The starting design is a 118-residue nanobody directed at an archaeal cupin type-2 domain-containing protein. Every structure and binding verdict here comes from a computed model of the interface, and none is measured.

Target: MFVGHYKDVPEKNTGFEGVTIRWLVSPKLGAKNFAMRYFVMKKGSEIPIHQHDWEHEIFIVRGEGIITNGKEEFHVKEGNFLYVPPNEPHGYKATGETLEFLCIIPAKKEAIPEEEWA

Starting nanobody: EVQLVESGGGLVQPGGSLTLSCAASGSISSFDSMAWYRQAPGKKRELVAGINLLGTTYYMDSVKGRFTISRDNAKNSVYLQMNSLRAEDTAVYYCAAFRIDRDFTAYWGQGTLVTVSS

Numbering runs sequentially along each chain, without an antibody scheme. The binder's CDR3 lays I100, F104 and A106 against target F16, while its D101 forms a salt bridge with target R37. CDR1 meets target Q51, H52 and W54, and CDR2 reaches across target Q51, N87 and P89.

## Mutant 1: Y58R

Q: What is the expected affinity change for Y58R, in CDR2?

A: A decrease. The tyrosine hydrogen-bonds to the backbone of target N69 and G70 and rests against G70, K71 and P89. The mutant cannot be placed reliably, so repulsion between arginine and target K71 is only a possible cause.

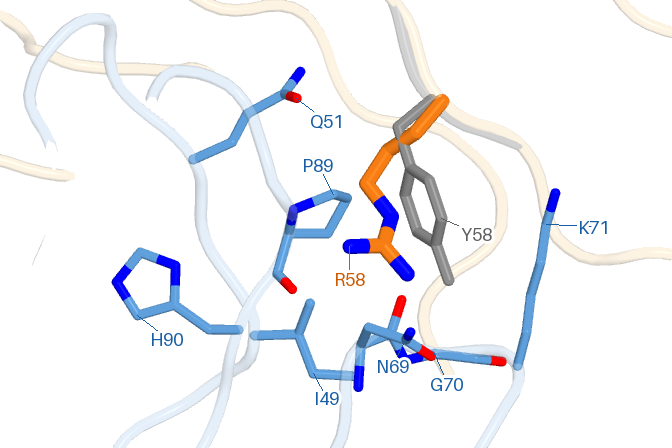
Y58R is overlaid on the earlier pose near target N69, G70, K71 and P89, with the old side chain gray, the new one orange and target residues blue. Here and below, any dashes link polar atoms that lie close in one sampled model; the text goes by what most predictions agree on, which may be fewer bonds.

## Mutant 2: S33H

Q: Before we order S33H, in CDR1, does it hurt binding?

A: Yes, predicted binding suffers. The serine sits against target Q51 and hydrogen-bonds to its backbone. A histidine ring may be too large for so close an approach, though no dependable structure confirms this.

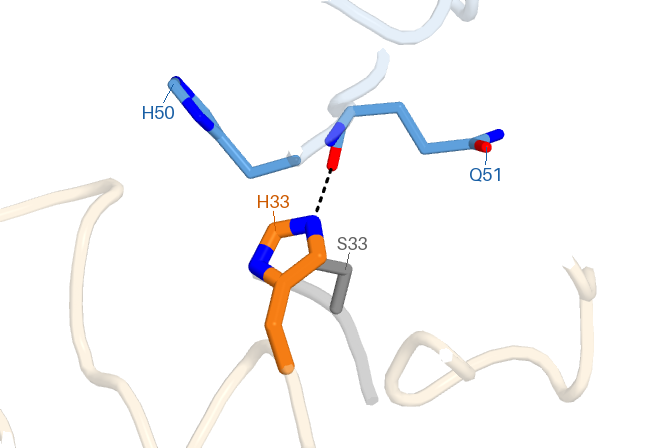
S33H is shown beside target H50 and Q51.

## Mutant 3: S33K

Q: What happens to binding if we go with S33K?

A: It is predicted to get much weaker. Lysine's placement is uncertain, but like histidine it is larger than serine, suggesting that the backbone of target Q51 is best met by a small hydrogen-bonding group.

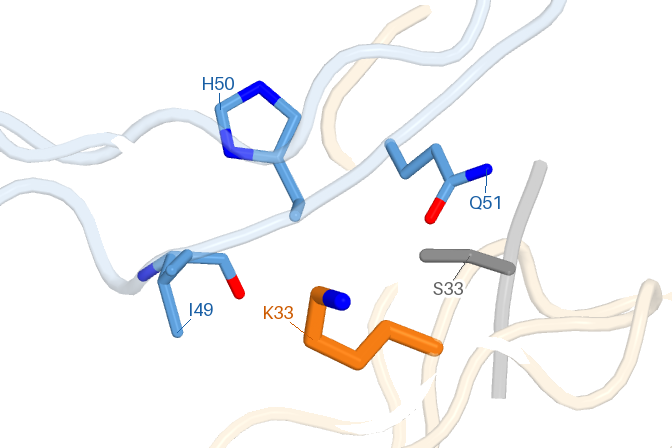
S33K is shown with target I49, H50 and Q51.

## Mutant 4: N52Y

Q: How is affinity expected to change with N52Y, in CDR2?

A: It falls sharply. The asparagine touches target Q51 and hydrogen-bonds to N87. The mutant's contacts are unresolved, but tyrosine plausibly overfills a space suited to a compact amide.

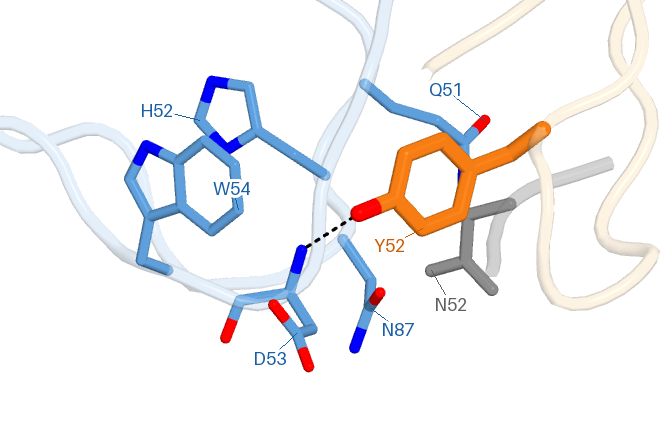
N52Y appears among target Q51, H52 and N87.

## Mutant 5: R102F

Q: Before R102F goes on the order sheet, does this CDR3 swap cost us binding?

A: Yes, modelled binding weakens. The arginine lies along target E110, A111, I112 and P113. A rigid, neutral ring may suit this acidic neighbourhood less well, although the model offers no trustworthy pose.

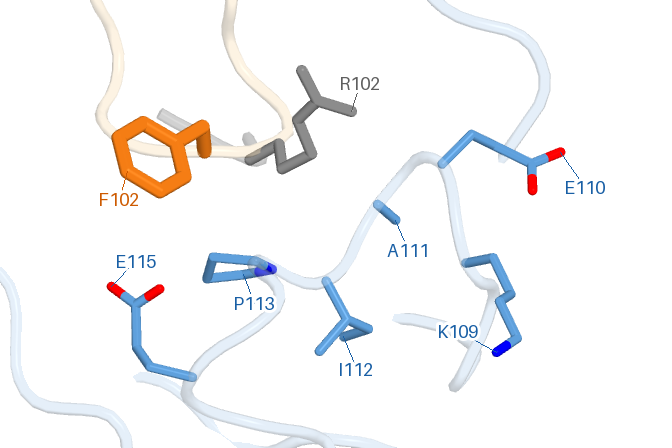
R102F is shown along target K109 to P113.

## Mutant 6: T56D

Q: What happens if we choose T56D, in CDR2?

A: Predicted binding improves, and this mutant becomes the current lead. Aspartate keeps threonine's contact with target N87, while a backbone hydrogen bond to Q51 disappears. Elsewhere, binder L47 shifts from target I49 to P89, binder Y58 loses its bond to target N69, and binder K64 is no longer near target K71. Reduced repulsion between those lysines may help, but the contacts do not clearly explain the gain.

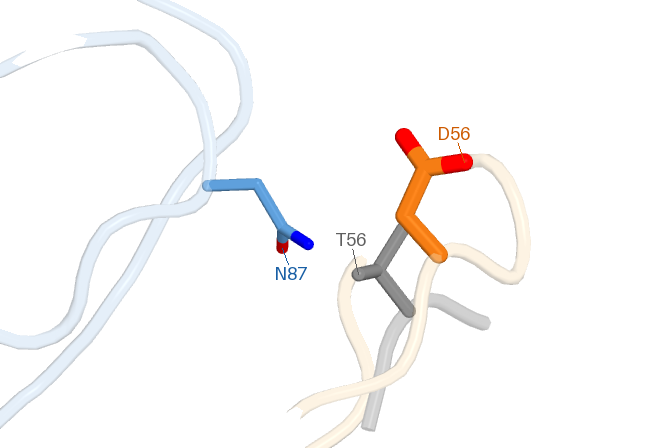
T56D is shown next to target N87.

## Mutant 7: Y58H

Q: What affinity change should we expect from adding Y58H to the current lead?

A: A large decrease. With T56D in place, the tyrosine leans on target K71 and P89. The smaller, more polar ring may lose that packing without replacing it, but its position is uncertain.

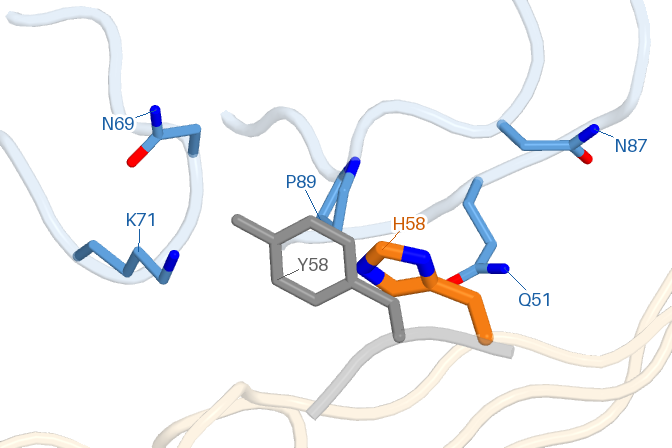
Y58H appears with target Q51, K71 and P89.

## Mutant 8: R102V

Q: Before we order R102V, does it harm binding?

A: Yes, predicted binding suffers badly. In the current lead, the arginine contacts target E110 and A111. Valine, like phenylalanine, yields no reliable pose, and together they suggest that flexible reach, positive charge or both matter here.

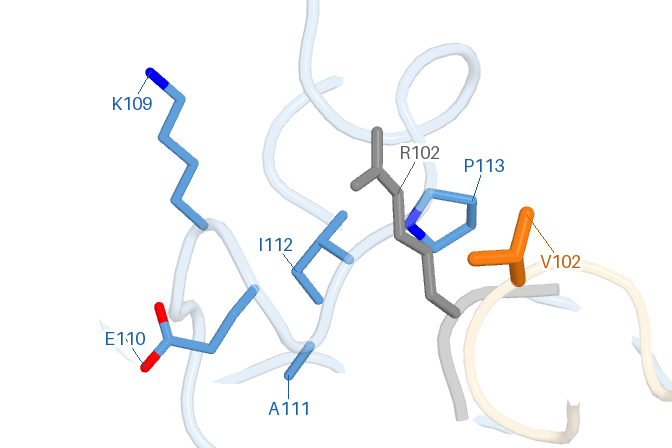
R102V is shown near target E110, A111 and I112.

## Mutant 9: Y58L

Q: What becomes of binding if we go with Y58L?

A: It gets far weaker in the prediction. Leucine's contacts cannot be assigned, but hydrophobicity alone seems a poor substitute for tyrosine's fit against target K71 and P89.

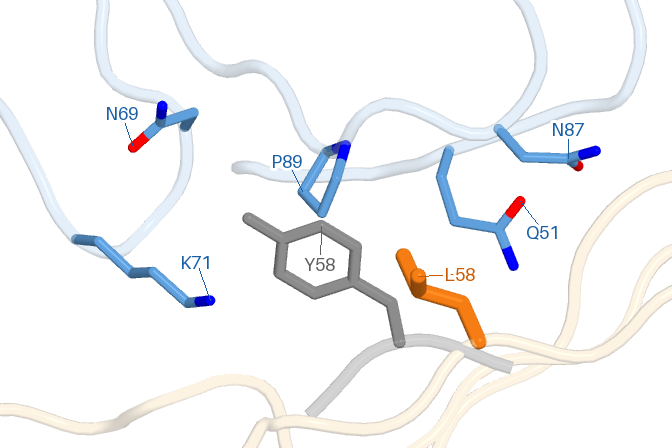
Y58L appears with target Q51, K71 and P89.

## Mutant 10: F98L

Q: What is the expected affinity change for F98L, in CDR3?

A: A decrease. Phenylalanine covers target P48 and H50, whereas leucine reaches only H50. Binder D32 also loses target H52, binder M60 loses target G70 and K71, and binder K64 again approaches that lysine. The broad ring probably helps seat the wider interface.

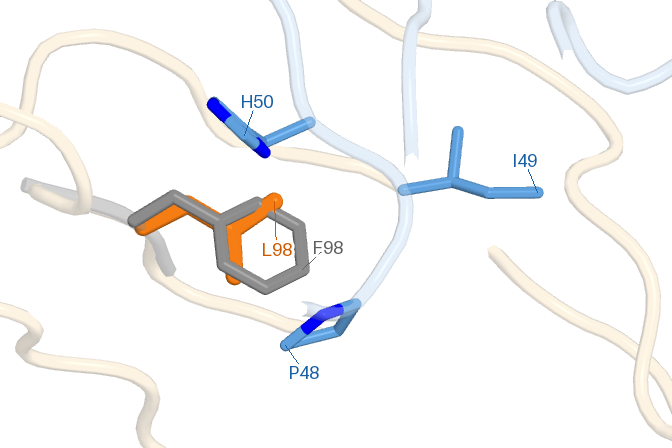
F98L is shown beside target P48, I49 and H50.

## Mutant 11: Y58S

Q: Before I put Y58S on the order sheet, does it hurt binding?

A: No, it is predicted to help greatly, and T56D/Y58S becomes the current lead. Serine gives up target K71, keeps P89 and gains a hydrogen bond to Q51. Binder M60 also leaves target G70 and K71. Since arginine, histidine and leucine all fare worse than tyrosine, the likely advantage is a short side chain that puts its hydroxyl within reach of target Q51.

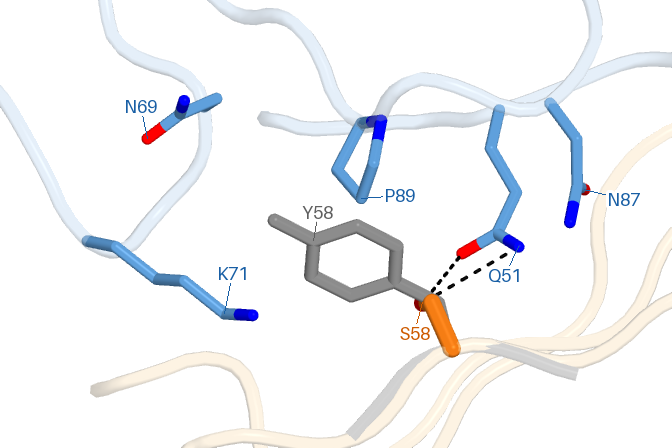
Y58S appears with target Q51, K71 and P89.

## Mutant 12: T57L

Q: What happens if we add T57L, in CDR2?

A: Computed binding drops steeply. The threonine makes a backbone hydrogen bond to target N87, which alone does not explain a side-chain preference. Leucine might disturb the local backbone shape, but there is no firm pose to check.

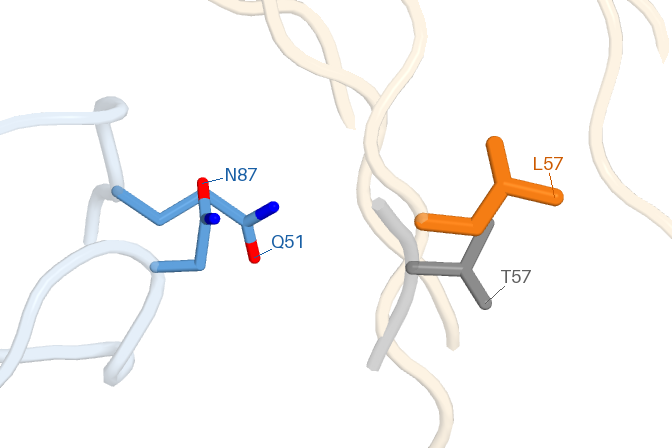
T57L is shown with target Q51 and N87.

## Mutant 13: G50Y

Q: Which way is affinity expected to move with G50Y, in CDR2?

A: Far down. The glycine only grazes target Q51. The mutant has no well-defined pose, but a bulky ring could crowd the place where the two proteins meet.

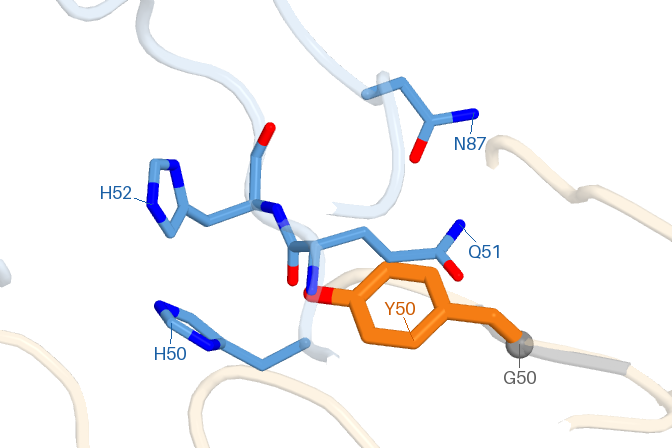
G50Y is overlaid on the earlier pose near target H50, Q51 and N87.

## Mutant 14: I100F

Q: Before we commit to I100F, in CDR3, does binding suffer?

A: Yes, severely, according to the prediction. Isoleucine nestles among target F16, I47, P48 and H50. Phenylalanine is also hydrophobic, so its size or shape is the likelier problem, though its contacts remain unknown.

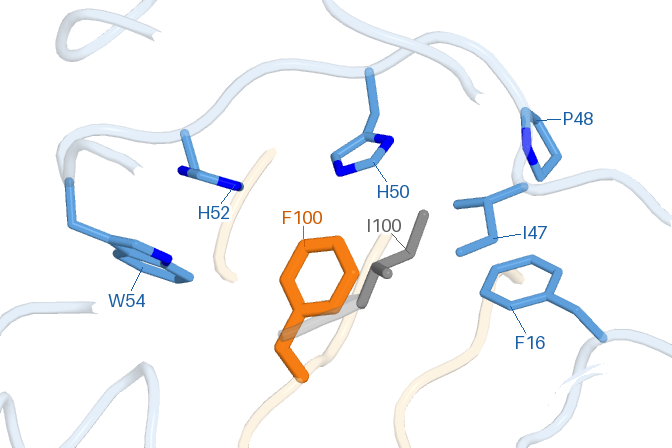
I100F is shown among target F16, I47, P48 and H50.

## Mutant 15: D103Q

Q: What happens to binding with D103Q, also in CDR3?

A: It is predicted to weaken greatly. The aspartate merely brushes target T14, and the mutant cannot be positioned with confidence, so the contacts leave this result unexplained.

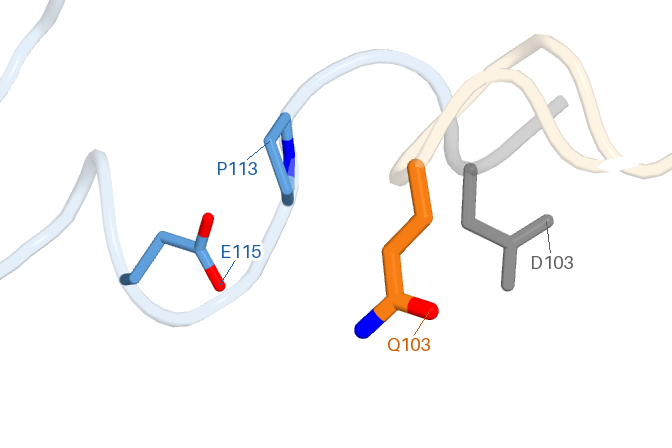
D103Q is shown with target P113 and E115.

## Mutant 16: G50Q

Q: What is the expected affinity change for G50Q?

A: A large decrease, with no dependable pose. Flexible glutamine and rigid tyrosine both fare poorly, suggesting that glycine's light touch on target Q51 leaves little room for a side chain.

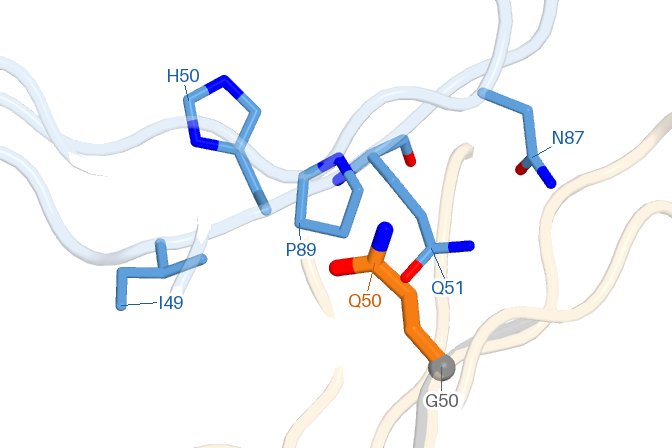
G50Q is overlaid on the earlier pose near target I49, Q51 and P89.

## What this target wants

The best design overall is T56D/Y58S, which has a confidently modelled interface and is predicted to bind far better than the start.

Final nanobody: EVQLVESGGGLVQPGGSLTLSCAASGSISSFDSMAWYRQAPGKKRELVAGINLLGDTSYMDSVKGRFTISRDNAKNSVYLQMNSLRAEDTAVYYCAAFRIDRDFTAYWGQGTLVTVSS

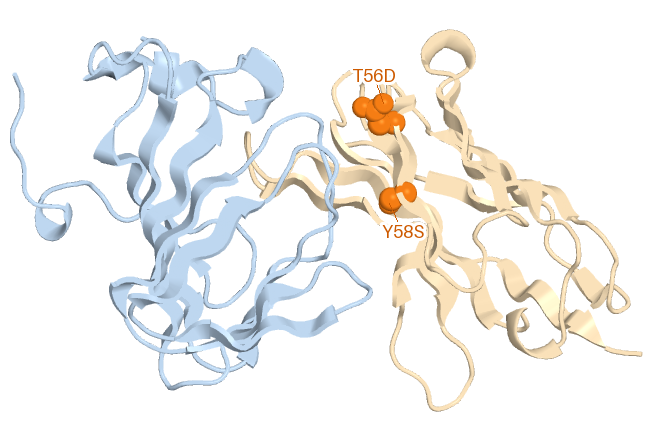
The final complex shows the target in pale blue and the binder in pale orange, with the T56D/Y58S side chains as orange spheres.

Around target Q51 and N87, the predictions favor compact polar residues on the binder: S33, N52 and S58 for hydrogen bonds, with D56 alongside and G50 and T57 retained. In CDR3 they favor an aromatic F98 over target P48 and H50, a branched aliphatic I100 against target F16 and I47, and a long, positive R102 beside target E110. Binder D103 is also preferred to glutamine, for unclear reasons. The binder's D101 salt bridge and F104 packing persist in the final model, though no swap tests them.

The predictions argue against adding bulk at binder positions 33, 50, 52 and 100, placing arginine, histidine or leucine at 58, or trading R102 for a hydrophobic residue. They also counsel care with positions that make little contact, since these are not necessarily free to change.